The target was a probable chorismate pyruvate-lyase from Betaproteobacteria, with the sequence: MKLKLHLHRPDRRAYSMDGGGWLPMLPLDLRPGVSSDFLRSKIMSAWLRESGSLTARLQRYGTTRVMRVRQTRAVPNRDERWFLGVNKSRQANQSLMIREVVLTVDGVPWVFAHTLANAPAMRLLRRAGRNALAVVLFTDPQVSAGPLQYHRVDVRHPLYRAAQTWCDDTTDGKPTGKPLALMARRALFTRGAARLLVTEVFLPLVATSAPHPRA

The starting binder was a nanobody of 123 residues: QVQLQESGGGLVQAGGSLRLSCAASGRTDSLKIDGWFRQAPGKEREFVTAIFIITGYTNYADSVKGRFTISRDNAKNTAYLQMNSLKPEDTAVYYCAGSKRWVRLWTVVPDYWGQGTQVTVSS

Structure prediction before any mutation:
Amino acid sequence: MKLKLHLHRPDRRAYSMDGGGWLPMLPLDLRPGVSSDFLRSKIMSAWLRESGSLTARLQRYGTTRVMRVRQTRAVPNRDERWFLGVNKSRQANQSLMIREVVLTVDGVPWVFAHTLANAPAMRLLRRAGRNALAVVLFTDPQVSAGPLQYHRVDVRHPLYRAAQTWCDDTTDGKPTGKPLALMARRALFTRGAARLLVTEVFLPLVATSAPHPRA
Amino acid sequence: QVQLQESGGGLVQAGGSLRLSCAASGRTDSLKIDGWFRQAPGKEREFVTAIFIITGYTNYADSVKGRFTISRDNAKNTAYLQMNSLKPEDTAVYYCAGSKRWVRLWTVVPDYWGQGTQVTVSS
Repeated sequence: MKLKLHLHRPDRRAYSMDGGGWLPMLPLDLRPGVSSDFLRSKIMSAWLRESGSLTARLQRYGTTRVMRVRQTRAVPNRDERWFLGVNKSRQANQSLMIREVVLTVDGVPWVFAHTLANAPAMRLLRRAGRNALAVVLFTDPQVSAGPLQYHRVDVRHPLYRAAQTWCDDTTDGKPTGKPLALMARRALFTRGAARLLVTEVFLPLVATSAPHPRA
Repeated sequence: QVQLQESGGGLVQAGGSLRLSCAASGRTDSLKIDGWFRQAPGKEREFVTAIFIITGYTNYADSVKGRFTISRDNAKNTAYLQMNSLKPEDTAVYYCAGSKRWVRLWTVVPDYWGQGTQVTVSS
């Protein structure tokens, strides 16, 4: 009884503000040959389109570690409920879990990841433990990855607000303020009844990474 | 807007140990990484070690790995450098350094410097 009243206050802003902002294609300014900052757009586009393990790609740039930021119960928004296959029942939604991590390269945050998991998916989260979720998702042959969707999130979006903690106010030692927007992507992963909506927000330093991994 | 103050330098025999402290004050909530550099006479200032305040990730120069340990008391805004198995070649002025940026401190000029503390290792 007491546990329900004071243990859970879902962050509904994270889910309800932008249920329709996810698109199957990159914004126009990130397509090759469009942006005036061609190299930065090319680097960011390549990261956003990575169809394999993002963690494996990060490892080519340096020591990659997973830092768990938050793990708690959540109430998904309408869009997320649809993806998780629970859009007609609120009872199943009350057992959903958020797992938020920061993926770091040599201690520097590169990706803020927000995973929403249904009850059957809790086994997959437990198998990952403190490791990157990608280790479980890309090595299990029964896991299916859905198509990527993309969103440019700004200060009004809860994902931006959660991710901005990990952003600099500066670029290369010069003050630039907080970024106006961050690029995010998401995909649904399934294994039987288990469903995980993995959302990744790319932090600004990713766009300045070298075009090739370190040797 | 961040001030760094070293302490704990001095004279020590080879094979001995010494612990340096770096207290940060001012706008310390903006600080992302602390570290240590050193400068021996006639040499360039070189990276020794760094610790990311929130992630806890550490990096060490090859010359000090296994002998030096960096740690941080975040409640006190103080970084520590435990130096063990000291050698005469460790003799240098040791500088505390820090950055308000998420950077690899060993690849950039730090945003903040302390005044330095002398460490002398006698044979």

Residues are numbered sequentially along each chain, without an antibody numbering scheme. The site on the target comprised strand residues Arg65, Met67, Val108, Pro109 and Trp110, loop residues Thr63, Asp106, Gly107, Cys167, Asp168, Asp169 and Ser209, and helical residues Tyr61, Trp166, Leu205 and Thr208. The nanobody initially engaged it through Phe52, Ile54 and Tyr57 in CDR2 and Arg101, Trp102 and Arg104 in CDR3. All structures and effects on binding described here were computational predictions, and none was measured. Each design was made from, and compared with, the best sequence so far, termed the parent sequence.

The first design carried Thr55→Ala in CDR2, where the threonine lightly contacted target Met67, Thr104 and Gly107. Predicted binding deteriorated sharply relative to the parent sequence. The complex could not be modelled reliably, suggesting that the threonine's hydroxyl or branched shape mattered more than its light contacts implied.

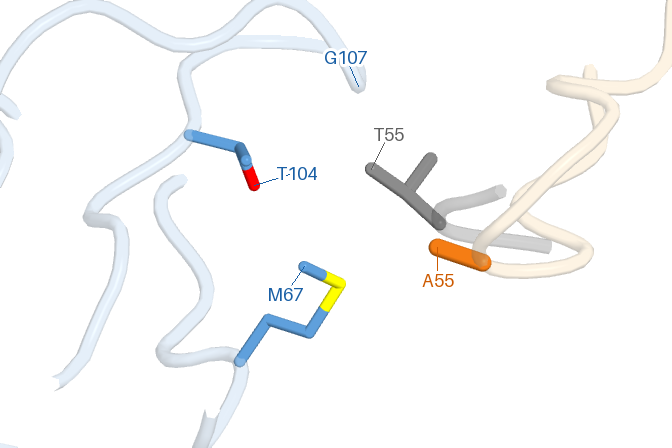
Thr55→Ala overlaid on the parent pose near target Met67, Thr104 and Gly107, with the old side chain in gray, the new one in orange and target residues in blue. Throughout, dashed lines are the polar contacts of just the one model drawn; the discussion ignores those that don't recur across predictions.

Trp102→Ala removed a CDR3 indole that packed against target Pro109 and Trp166, at a residue that also hydrogen-bonded to the Trp166 backbone and, through its own backbone, to Asp168. With alanine in place, the binder was predicted to underperform the parent sequence by a wide margin. No dependable binding mode emerged, probably because a methyl group could replace neither the ring's surface nor its hydrogen-bond donor.

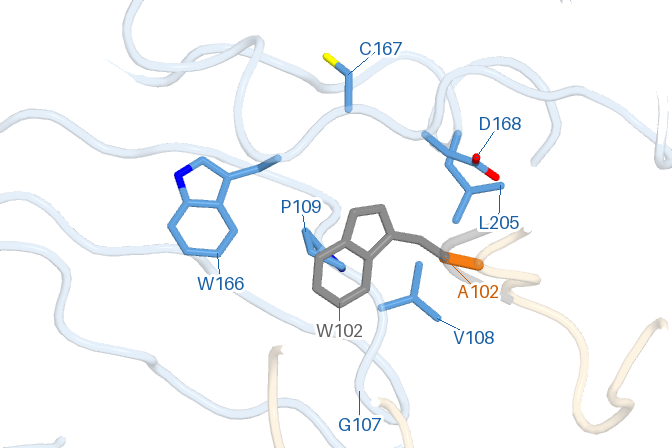
Trp102→Ala beside target residues including Pro109, Trp166 and Asp168.

Phe52→Ile/Tyr57→Leu replaced two CDR2 aromatics. Phe52 had rested on target Gly107 and Val108, and Tyr57 on Thr63, Arg65, Asp106 and Gly107. The variant was computed to be strongly affinity-reducing, and its placement was uncertain. Branched side chains may have fitted this surface poorly, although the effects of the two mutations could not be separated.

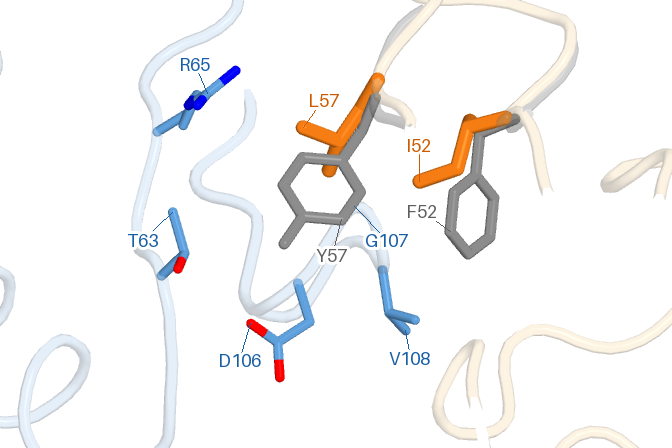
Phe52→Ile/Tyr57→Leu overlaid on the parent pose near target Thr63, Arg65, Asp106, Gly107 and Val108.

Arg101→Glu reversed the charge of a CDR3 residue lying against target Asp168. Modelled binding fell far below that of the parent sequence. No credible complex was obtained, consistent with repulsion between the new carboxylate and this acidic target loop.

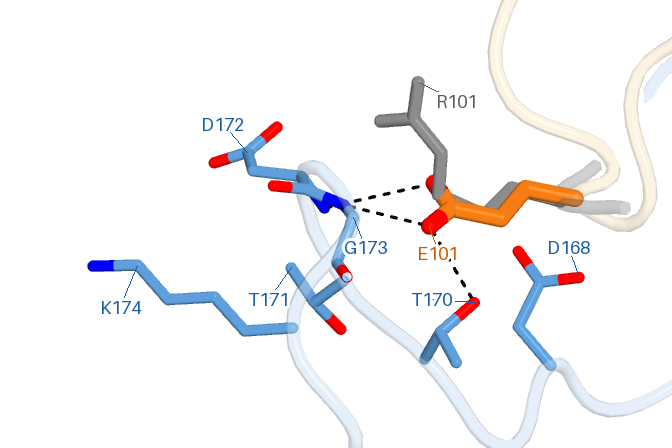
Arg101→Glu beside the target segment containing Asp168 and Asp172.

Thr55→Leu/Arg104→Val altered both the threonine near target Met67 and a CDR3 arginine that formed a salt bridge with target Asp106. This binder was predicted to perform much worse than the parent sequence, and its orientation was unresolved. Either crowding at position 55 or loss of the arginine's charge could have been responsible.

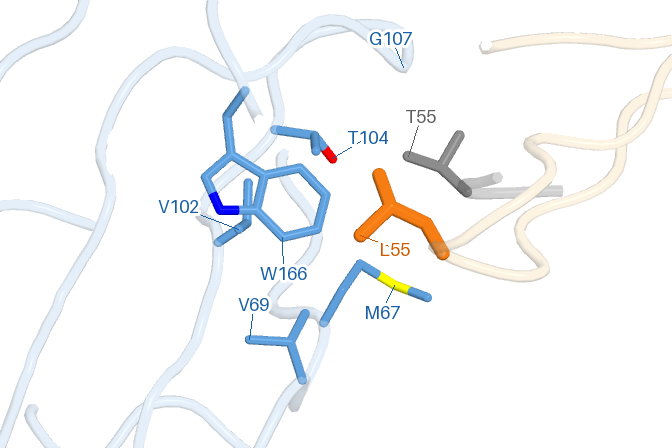
Thr55→Leu near target Met67, Thr104, Gly107 and Trp166.

Thr55→Asn placed a polar amide where threonine had grazed target Met67, Thr104 and Gly107. The mutation caused a large loss of predicted affinity and left no reliable model. Together with the alanine and leucine designs, this suggested that the position required threonine's particular shape and that polarity alone was insufficient.

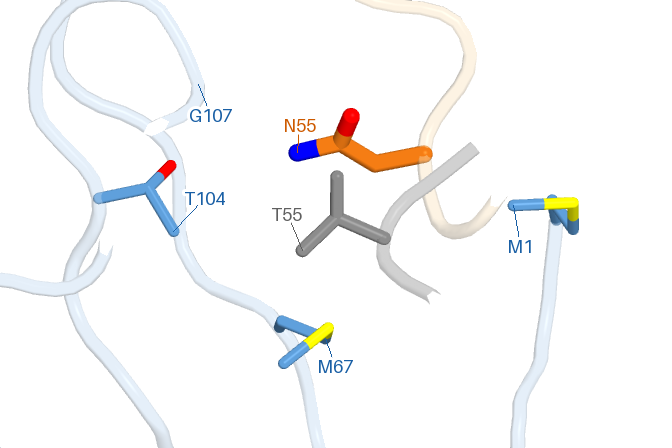
Thr55→Asn near target Met67, Thr104 and Gly107.

Arg101→Lys kept a positive charge at the binder position facing target Asp168. Computed binding deteriorated, though less than with glutamate. Lysine still lay against Asp168, so the contacts did not explain the loss; arginine's longer reach and broader charged group may have suited the loop better.

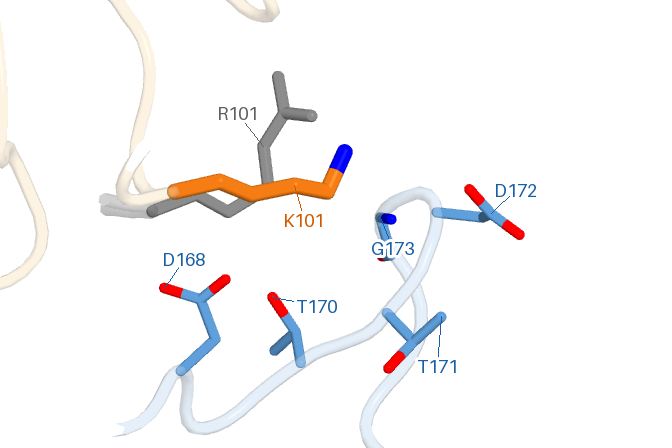
Arg101→Lys beside target Asp168, Thr170 and Asp172.

Asp111→Glu lengthened a CDR3 side chain that had no persistent contact with the target. With glutamate in place, the binder was predicted to outperform the parent sequence, and the mutation was carried forward. Glu111 also stayed clear of the target, but binder Trp102 gained packing against target Val108, hinting at an indirect effect on loop conformation.

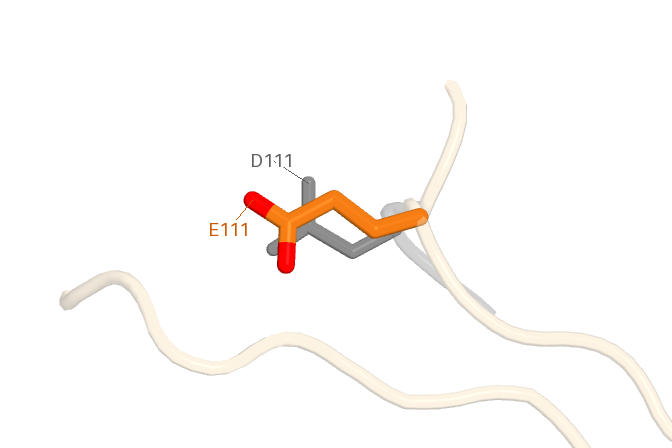
Asp111→Glu, with no target residue close enough to be drawn.

Phe52→Val/Lys100→Ser shortened the side chain on target Gly107 and Val108, along with a CDR3 lysine that brushed Asp169 and Asp172. The pair was affinity-enhancing in the model, and both mutations entered the parent sequence. Val52 kept the Gly107 contact, and Ser100 lightly touched Asp168. Binder Arg104 moved from target Asp106 onto Trp110, while binder Thr55 and Trp102 lost packing against target Met67 and Trp166, respectively. The smaller residues may have let the loops settle differently, but neither could be credited alone.

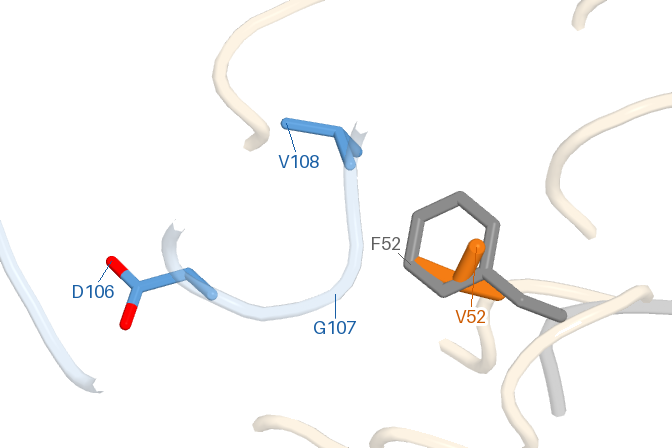
Phe52→Val beside target Asp106, Gly107 and Val108.

Lys32→Asn/Arg104→His changed a CDR1 lysine at the edge of target Cys167 and Asp169, and the arginine now lying on target Trp110. Predicted binding deteriorated severely, and the nanobody could not be placed with confidence. Removing two positive charges from a binder facing several aspartates was a plausible cause.

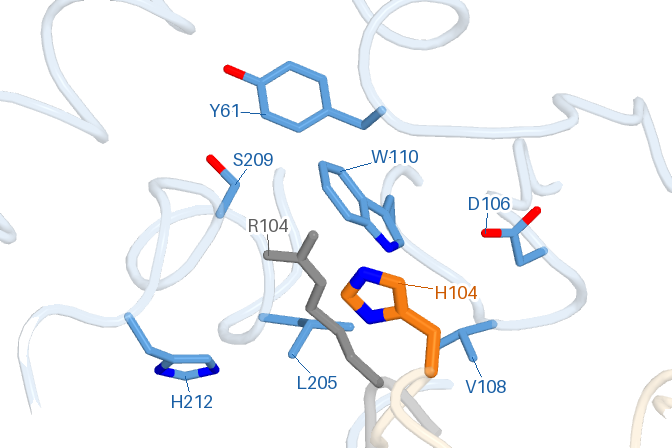
Arg104→His among target residues including Tyr61, Asp106 and Trp110.

Arg104→Pro changed only the residue resting on target Trp110. The resulting binder was expected to underperform the parent sequence. Pro104 made no lasting target contact, although binder Trp102 regained target Trp166. Proline presumably lacked the reach and charge to engage the aromatic ring, and may also have constrained CDR3.

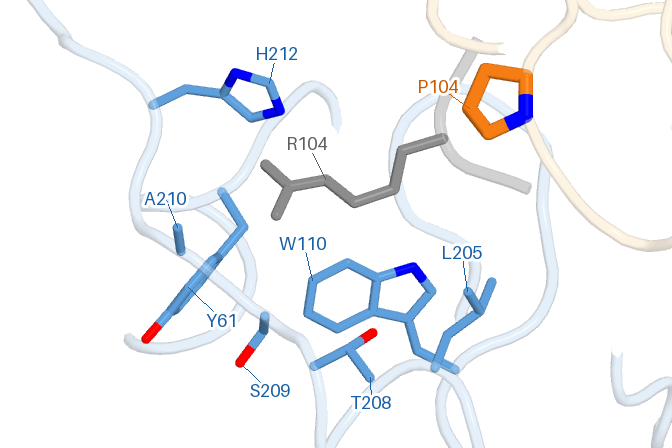
Arg104→Pro near target Tyr61, Trp110 and Leu205.

In Tyr57→His/Ser100→Asp, the original tyrosine had packed against target Thr63, Asp106 and Gly107 and hydrogen-bonded to Asp106, while the serine had skirted Asp168. The variant was computed to be affinity-reducing. His57 kept the packing but lost the hydrogen bond, and Asp100 brought a negative charge close to target Asp168. Either could have accounted for the decline.

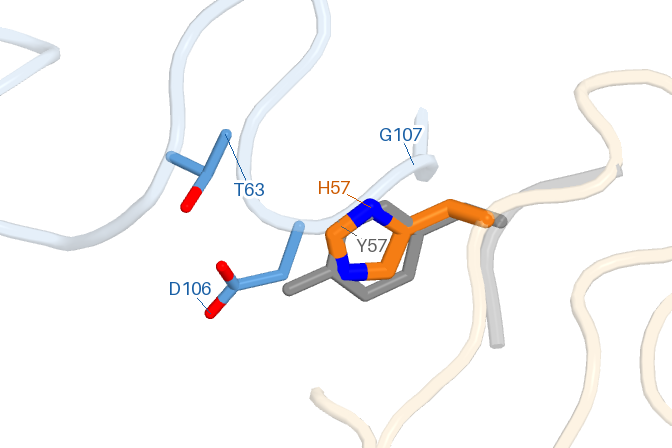
Tyr57→His beside target Thr63, Asp106 and Gly107.

Trp106→Lys replaced a CDR3 tryptophan that had no stable contact with the target. Predicted binding improved, and this design became the parent sequence. Binder Lys106 formed a salt bridge with target Asp106, and binder Tyr57 gained a hydrogen bond to target Thr63. The lysine probably helped by supplying a charged partner for the aspartate that Arg104 had left.

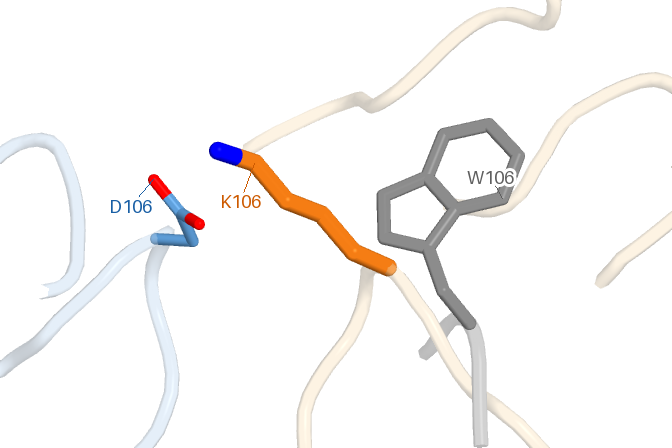
Binder Trp106→Lys beside target Asp106.

Tyr57→Leu/Arg104→Lys replaced the tyrosine that hydrogen-bonded to target Thr63 and Asp106, together with the arginine on target Trp110. In the model, this binder fell well short of the parent sequence and adopted no well-defined position. Charge was conserved, pointing to loss of the phenol, the flat guanidinium group, or both.

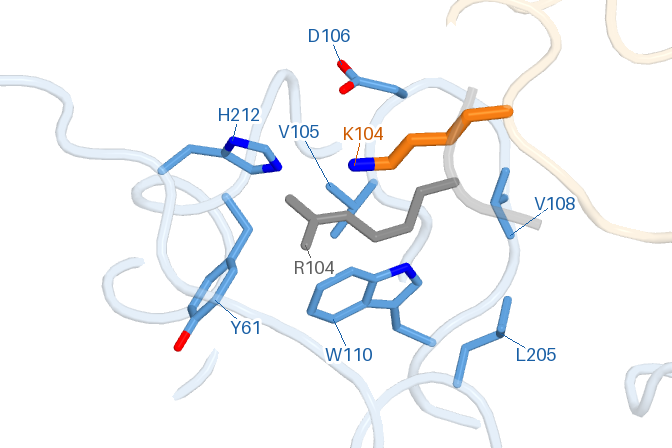
Arg104→Lys among target residues including Tyr61, Asp106, Val108 and Trp110.

Val52→Asn/Leu105→Pro altered the valine then resting on target Gly107 and Val108, and a CDR3 leucine in marginal contact with Asp106. The combination markedly reduced predicted affinity and gave no trustworthy complex. An amide may have been ill-suited to the nonpolar patch, or proline may have distorted CDR3.

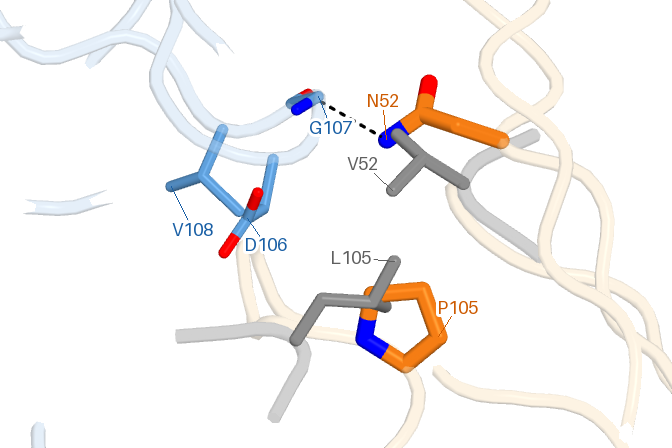
Val52→Asn/Leu105→Pro near target Asp106, Gly107 and Val108.

Ile33→Val trimmed a CDR1 residue that only just reached target Val108. Modelled binding deteriorated greatly. Val33 had no consistent target contact, binder Tyr57 lost its hydrogen bond to target Thr63, and binder Trp102 exchanged target Val108 for Trp166. Binder Arg104 left target Trp110 for Asp106 and Val108. So broad a response to one missing methyl group suggested that Ile33 supported the neighbouring binding loops.

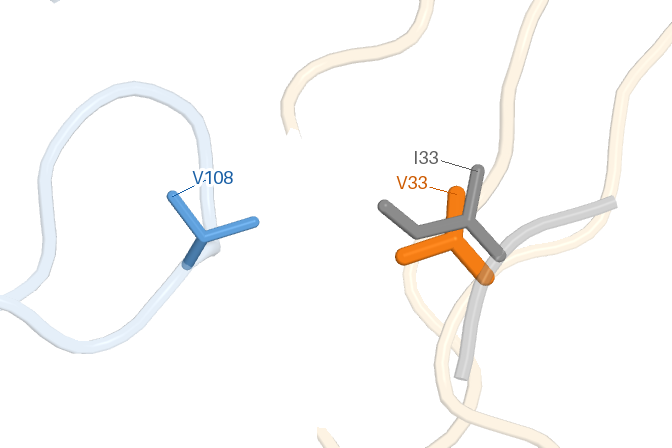
Ile33→Val beside target Val108.

Val52→Leu/Val103→Thr enlarged the residue on target Gly107 and Val108 and added a hydroxyl in CDR3, where valine had lightly touched Val108 and Leu205. The binder was predicted to underperform the parent sequence. Leu52 packed only against Gly107, and Thr103 grazed only Val108. Binder Arg104 left target Trp110 to bond with Asp106 and the Tyr61 backbone, and binder Trp102 regained target Trp166. The Lys106 salt bridge and the Tyr57 hydrogen bond to target Thr63 were lost, probably outweighing those gains.

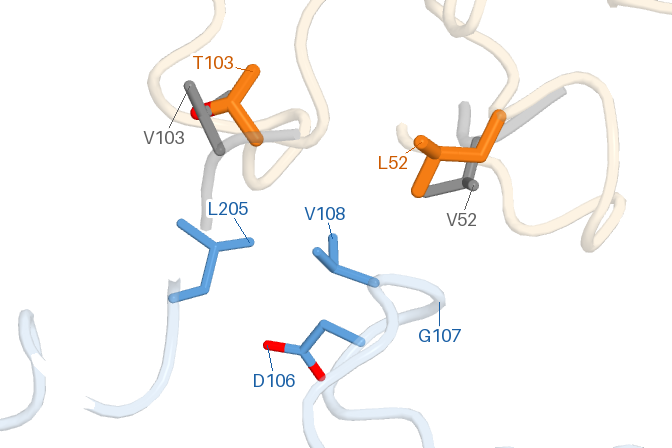
Val52→Leu/Val103→Thr near target Asp106, Gly107, Val108 and Leu205.

The best design overall carried Phe52→Val/Lys100→Ser/Trp106→Lys/Asp111→Glu. Its interface was modelled with confidence, and it was predicted to bind far better than the starting nanobody. Its sequence was: QVQLQESGGGLVQAGGSLRLSCAASGRTDSLKIDGWFRQAPGKEREFVTAIVIITGYTNYADSVKGRFTISRDNAKNTAYLQMNSLKPEDTAVYYCAGSSRWVRLKTVVPEYWGQGTQVTVSS

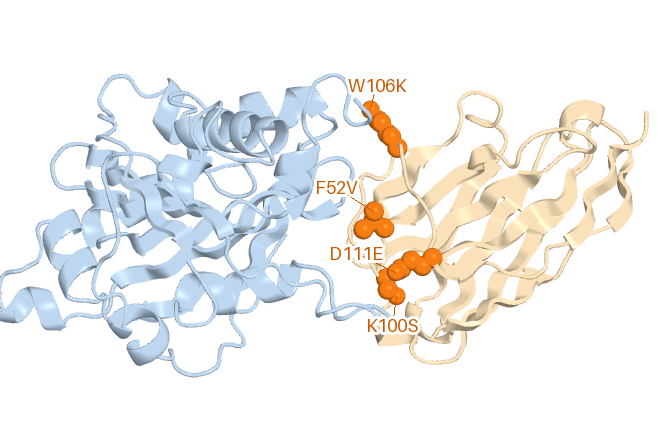
The final complex, with the target in pale blue, the binder in pale orange and side chains differing from the start as orange spheres.

Overall, the predictions favored a close-fitting, largely nonpolar centre bordered by positive charges. In the best design, binder Trp102 covered target Val108, Pro109 and Cys167 and hydrogen-bonded to the Trp166 backbone and Asp168. Binder Ile54 met target Trp166, while Thr55 packed against Met67 and Gly107 and hydrogen-bonded to the Gly107 backbone. A compact valine at binder position 52 and a tyrosine able to hydrogen-bond to target Thr63 and Asp106 at position 57 were also favored, although both positions were varied only in double mutants. At the rim, binder Lys32, Arg101 and Lys106 faced target Asp169, Asp168 and Asp106, respectively, and binder Arg104 lay on target Trp110. Ile33 and Glu111 appeared to help indirectly. The predictions disfavored acidic residues facing target Asp168, shortening binder Trp102 or Ile33, and the tested replacements of Thr55, Arg101 and Arg104, including chemically conservative ones.